Researcher: The target is an AraC-type DNA-binding domain-containing protein from Eubacteriales, or one domain of it: MNTTTLKSVFKAVYGMPIASYMKEYRMKLASNMLLQEDKSISELAAAVGYKSQSKFTSAFRDIFQILPTAYQKQVSYTNALANA

The starting design is an 85-residue minibinder: SESVAEQVREALAAGDTDRALVILMNLVNYLLGDIDDDGDYYDYDEDDVREDGEDALEMLEENADNLDPETRDTLIKIYRVLLSQ

What does the site look like?

Modeller: The structures and outcomes here all come from prediction, and none is measured. The binder's helix 2 lies against target M22, Y25, R26, L29 and V48, reaching T3 and K7 at its far end. Its helix 4 covers target M1, L6, F10 and Y14, while an acidic binder loop meets target K7 and the stretch from G49 to S52. Each trial mutates the template, meaning the best design so far.

Researcher: If the template acquires V81M, which way would binding move?

Modeller: Probably nowhere. In helix 4, V81 rests against target M1 and L6. The longer methionine also reaches target V9, but the binder loses a salt bridge to target K7 and a hydrogen bond to target Y14. These changes may cancel out, and the template keeps valine.

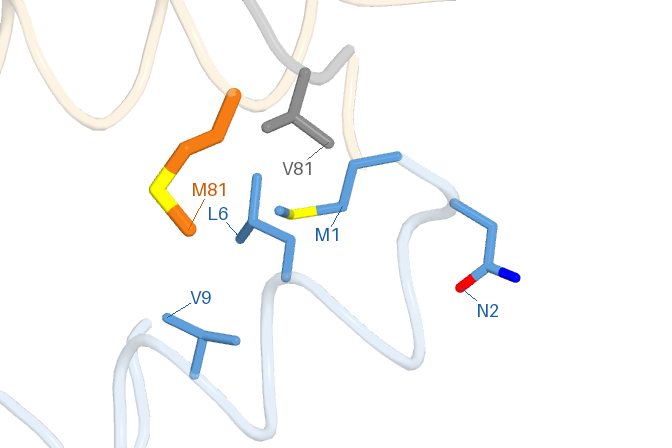
V81M beside target M1, L6 and V9, with the old side chain gray, the new one orange and target residues blue. The close-ups each come from a single predicted structure, whose polar contacts are dashed; a bond that most other predictions lack is treated as absent in the text.

Researcher: Would you expect V22R, E70G and T71S together to destabilise the complex?

Modeller: Yes, that is likely. Binder V22, in helix 2, sits against target V48, while E70 and T71 in helix 4 graze target Y14 and Y21, respectively. The variant cannot be placed reliably. Arginine may suit that nonpolar contact poorly, and glycine may weaken the helix, but their effects cannot be separated.

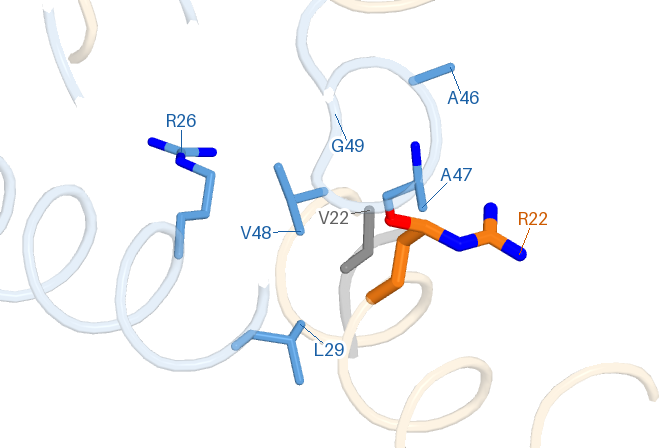
V22R with target R26, L29 and V48.

Researcher: How does L21R compare with the template?

Modeller: It probably underperforms. The helix 2 leucine lies against the ring of target Y25. With arginine there is no dependable bound arrangement, so I can only infer that a charged group replaces this hydrophobic contact badly.

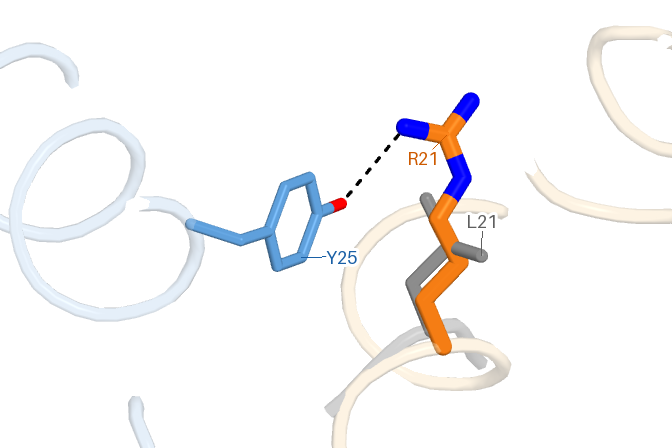
L21R beside target Y25.

Researcher: How should V22T with E70A rank against the template?

Modeller: Below it, by prediction, and its placement is uncertain. Threonine is about valine's size but brings a hydroxyl to the contact with target V48. That polarity may be the cost, although binder E70 changes too.

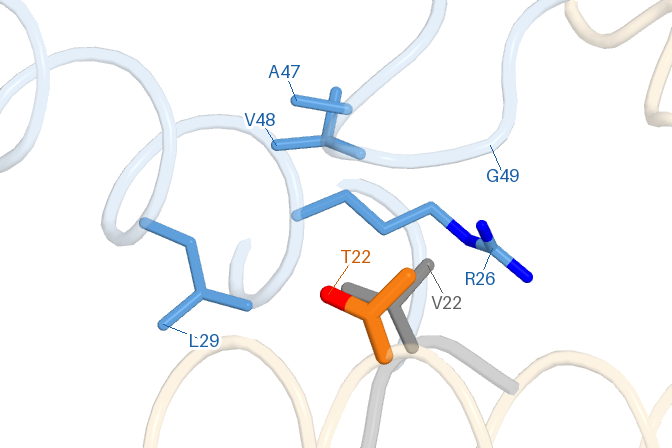
V22T with target L29, A47 and V48.

Researcher: How does D18Y stack up on binding?

Modeller: Roughly level in the prediction, so it is not kept. Aspartate and tyrosine at this helix 2 position both touch target L29. Helix 4 adds contacts with target Y21 and Y25, without a clear benefit.

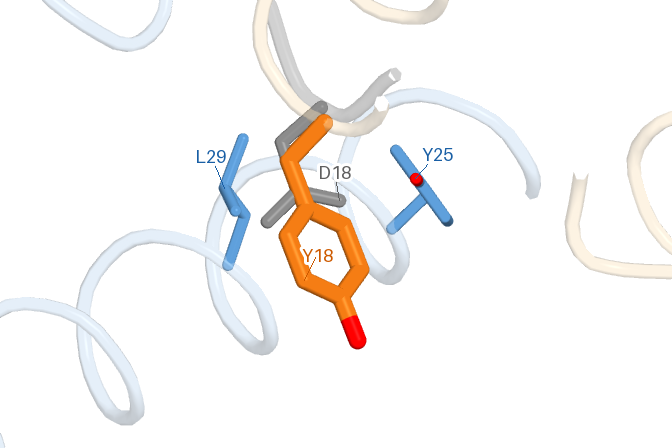
D18Y near target Y25 and L29.

Researcher: Is V22F going to bind the target worse?

Modeller: Yes, it is predicted to be worse. Valine fits against target V48, whereas the phenylalanine variant has no convincing placement. This mutation stands alone and stays hydrophobic, which suggests that space here is limited.

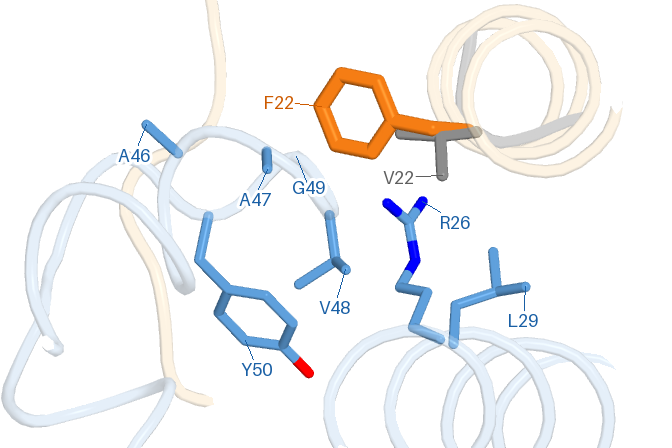
V22F laid onto the earlier design's pose, near target L29, V48 and Y50.

Researcher: Suppose the template acquires D18N. Where would binding go?

Modeller: Upward, most likely, and D18N joins the template. Asparagine keeps the contact with target L29. Binder T71 and T74 gain packing against target Y25 and Y21, respectively, while loop contacts shift. Removing a charge beside leucine may help, but tyrosine is also neutral and brings the same helix 4 contacts without a gain, so compact size may matter too.

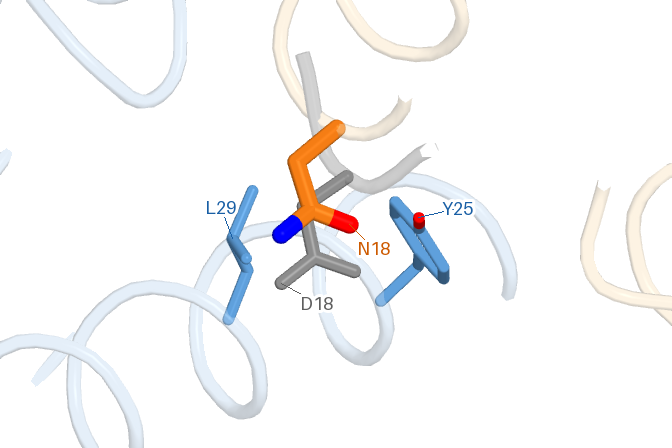
D18N near target Y25 and L29.

Researcher: Would M25W with L82V destabilise the complex?

Modeller: No, stability likely stays the same, and neither is kept. In helix 2, tryptophan retains methionine's contacts with target M22 and Y25 and adds Y21, but binder T74 loses its packing against target F10 and Y21. In helix 4, L82 only skims target T3 and L6, and valine skims just T3. The variant seems to trade one set of contacts for another.

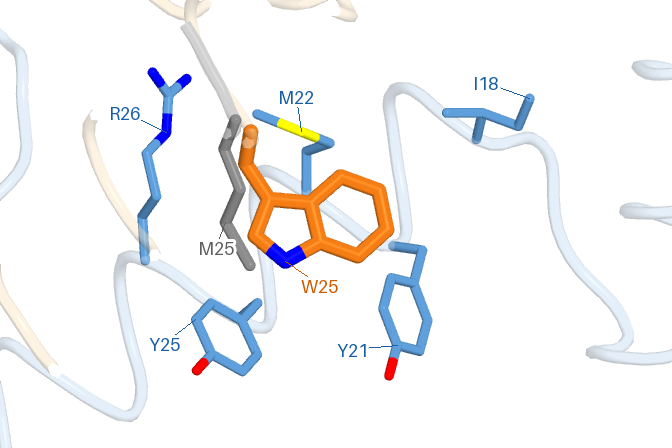
M25W among target Y21, M22 and Y25.

Researcher: How do you rate M25L, V28D and D38S together against the template?

Modeller: They probably underperform by a wide margin, leaving no trustworthy bound structure. In the template, binder M25 and V28 both cover target M22, and D38 in the binder's loop hydrogen-bonds to target Y50. Putting aspartate against methionine could be costly, but so could reshaping position 25 or disturbing the loop's bond.

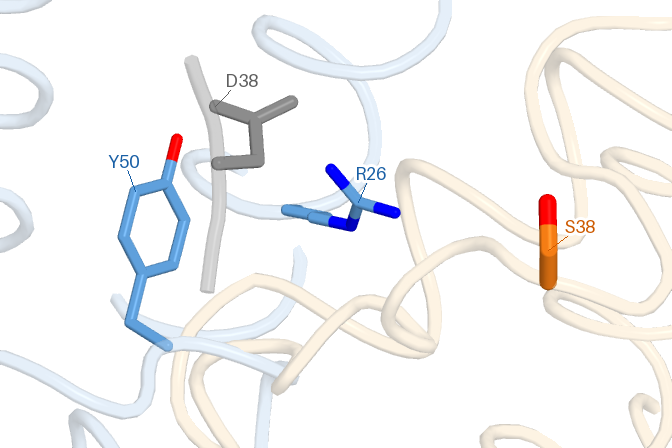
D38S laid onto the earlier design's pose, with target R26 and Y50.

Researcher: Where should N29K rank in binding?

Modeller: Below the template, I expect. Binder N29 in helix 2 now only brushes target M22 and R26, and lysine finds no lasting partner. Repulsion from that arginine is possible, but the contacts do not establish a cause.

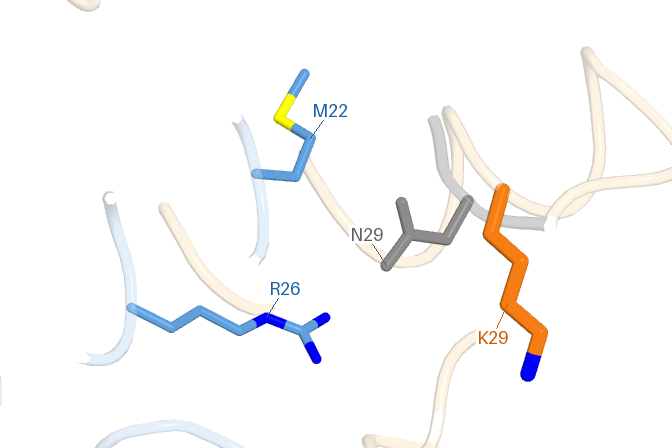
N29K near target M22 and R26.

Researcher: How does T74S stack up against the template?

Modeller: Behind it in predicted binding. Threonine in helix 4 nestles among target F10, Y14 and Y21 and hydrogen-bonds to Y14. Serine keeps a hydroxyl but hardly reaches the two tyrosines. The missing methyl group appears to matter for filling this aromatic patch.

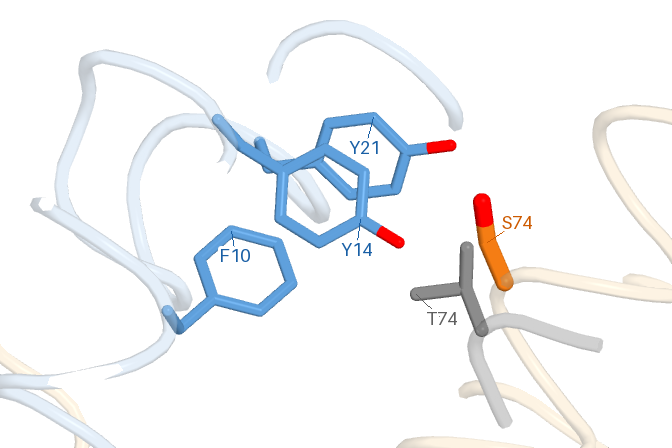
T74S among target F10, Y14 and Y21.

Researcher: Will D34E with T71I bind worse?

Modeller: No, far better by prediction, and both enter the template. In the loop, D34 now scarcely reaches target K7, whereas the longer glutamate forms a salt bridge with it. In helix 4, isoleucine extends threonine's packing against target Y25 to Y21 as well. The backbone of binder L32 also gains a hydrogen bond to target K7. Charge pairing and hydrophobic coverage may both contribute, but neither mutation appears alone.

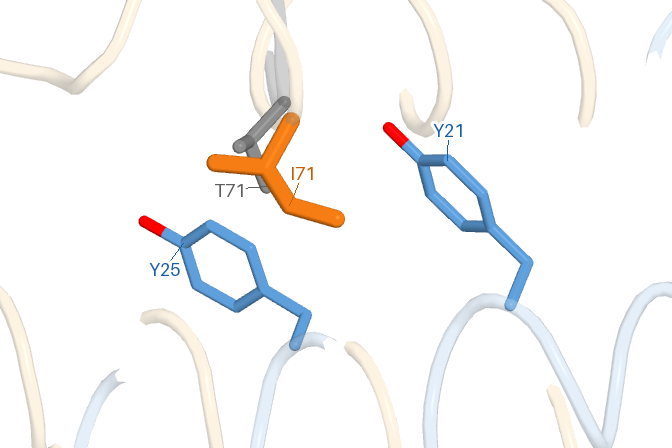
T71I beside target Y21 and Y25.

Researcher: If the template takes on K77L, which way would binding move?

Modeller: It probably stays flat, so lysine remains. Either side chain at this helix 4 position only grazes target Y14, while binder I78 shifts from target F10 to I18. The position may be too peripheral for a hydrophobic residue to help.

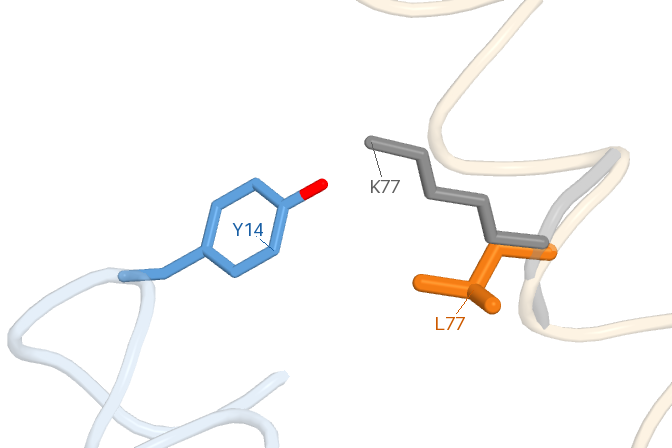
K77L near target Y14.

Researcher: Would you expect D36E, I71M and T74Q to destabilise the complex?

Modeller: No, stability is likely unchanged, and the template stands. Loop position 36 exchanges a salt bridge with target K55 for a hydrogen bond to target Y50. Methionine covers the same tyrosines as isoleucine. Glutamine still bonds to target Y14 and touches Y21, but loses F10. Other contacts come and go, apparently in balance.

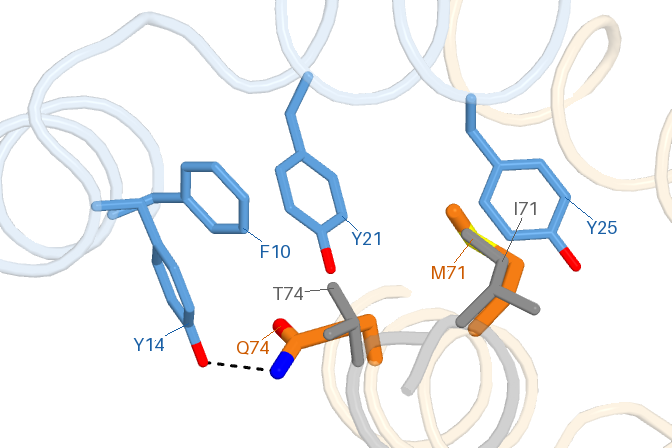
T74Q and I71M with target F10, Y14, Y21 and Y25.

Researcher: How does L32P affect the binder compared with the template?

Modeller: It probably underperforms badly. This helix 2 leucine fits against target T3, K7 and I18, with a backbone hydrogen bond to K7. The proline variant has no reliable placement. Proline lacks both leucine's reach and a backbone amide hydrogen, so it may disrupt packing and helix geometry together.

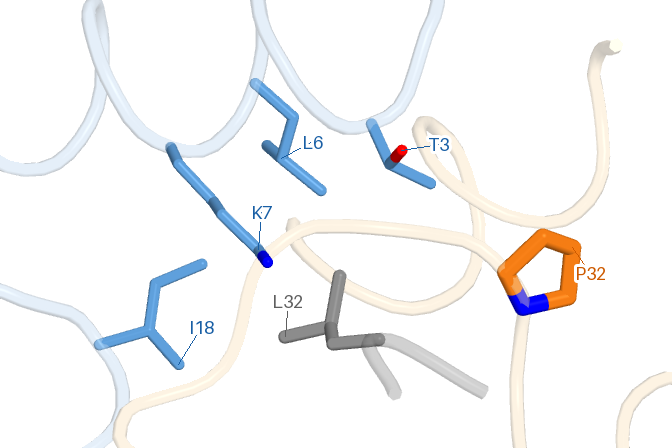
L32P laid onto the earlier design's pose, with target T3, K7 and I18.

Researcher: How should Y41S be ranked?

Modeller: Level with the template in predicted binding, and it is not adopted. By now this loop tyrosine makes only glancing contact with target K51, and serine makes none consistently. There seems to be little to lose.

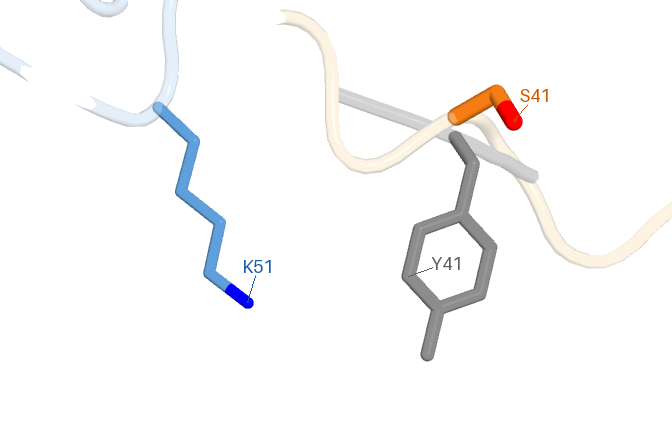
Y41S near target K51.

Researcher: How does L32Y with I78A stack up?

Modeller: Likely behind the template. Tyrosine still touches target K7 and I18, but swaps T3 for L6 and loses the backbone bond to K7. Alanine in helix 4 still meets target F10, with less surface to offer. Helix 2 also loses its N18 and V28 contacts with target L29 and M22. Either size change could unsettle the fit.

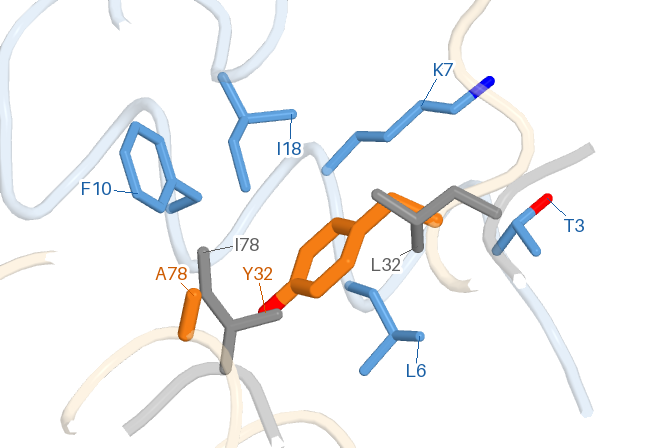
L32Y and I78A with target L6, K7, F10 and I18.

Researcher: Is a variant with N26K, I35E and T74V going to bind worse?

Modeller: No, it is predicted to bind better, and all three are carried forward. In helix 2, lysine gives up asparagine's hydrogen bond to target R26 and bonds to the backbone of target G49, despite lying near that arginine's like charge. Loop position 35 has no stable target contact before or after, though binder D37 gains a salt bridge with target K23 and a hydrogen bond to target Y50. Valine loses threonine's hydrogen bonds but still fills the patch of target F10, Y14 and Y21. That fits with packing mattering more than the hydroxyl, but no single mutation can take the credit.

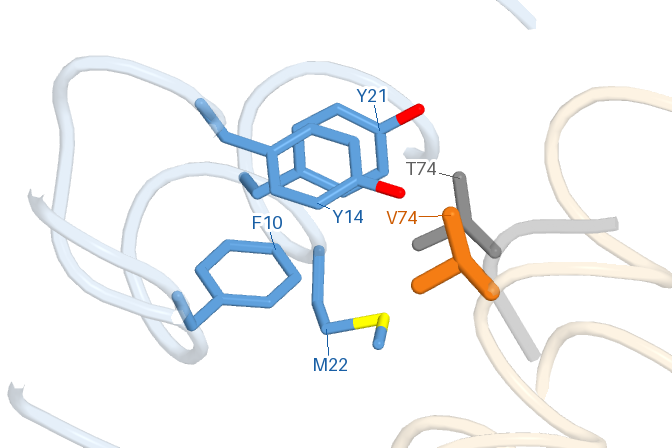
T74V among target F10, Y14, Y21 and M22.

Researcher: If the template acquires D40E and V81A, where would binding go?

Modeller: Probably nowhere, so neither is kept. Loop position 40 replaces a backbone hydrogen bond to target K51 with a salt bridge. Alanine still touches target M1 and L6 and adds a backbone bond to M1. Binder D38, however, loses its links to target R26 and K51, which may offset the gains.

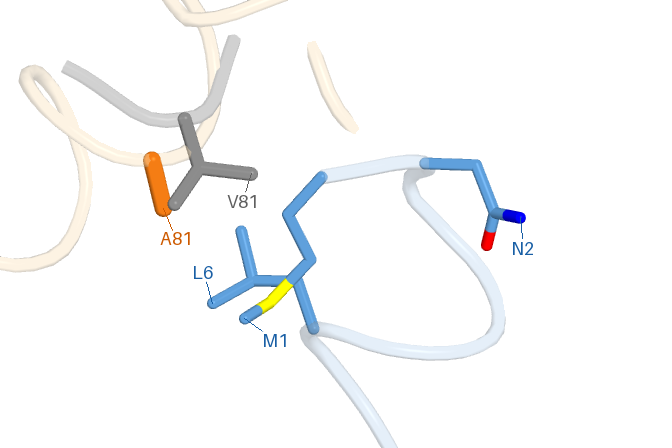
V81A beside target M1, N2 and L6.

Researcher: Which design comes out best overall?

Modeller: The one carrying D18N, N26K, D34E, I35E, T71I and T74V. Its interface is modelled with confidence, and it is predicted to bind far better than the start: SESVAEQVREALAAGDTNRALVILMKLVNYLLGEEDDDGDYYDYDEDDVREDGEDALEMLEENADNLDPEIRDVLIKIYRVLLSQ

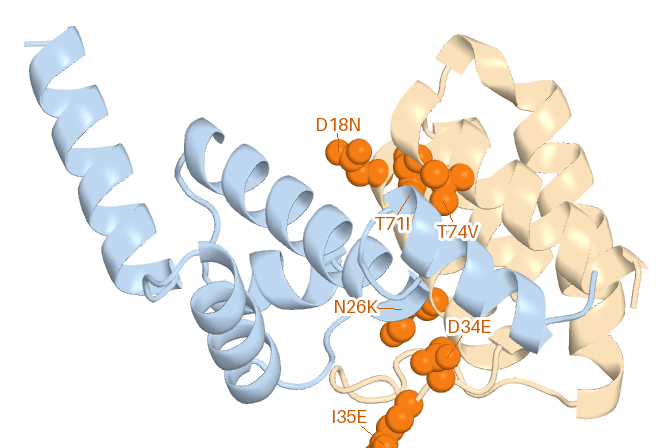
The whole final complex, with the target pale blue, the binder pale orange and side chains that differ from the start as orange spheres.

Researcher: What does this target want from a binder?

Modeller: The predictions favor well-fitted hydrophobic side chains on two helices. On helix 2, that means binder V22 against target V48, binder M25 against target M22 and Y25, and binder L32 against target T3, K7 and I18. A compact, neutral asparagine is preferred at binder position 18, the only gain traced to a single mutation. On helix 4, binder I71 and V74 cover the target's aromatic F10, Y14, Y21 and Y25, with binder I78 against target I18.

They also favor an acidic loop that reaches the target's basic residues, pairing binder E34, D37 and D38 with target K7, K23 and R26, respectively. Binder positions 41, 77 and 81 tolerate the substitutions tried.

On the binder, the predictions argue against a bulky ring at 22, arginine at 21, lysine at 29, shrinking 74 to serine and, especially, proline at 32. Polar residues at 22 and aspartate at 28 also look unfavorable, though that evidence comes only from combined mutations.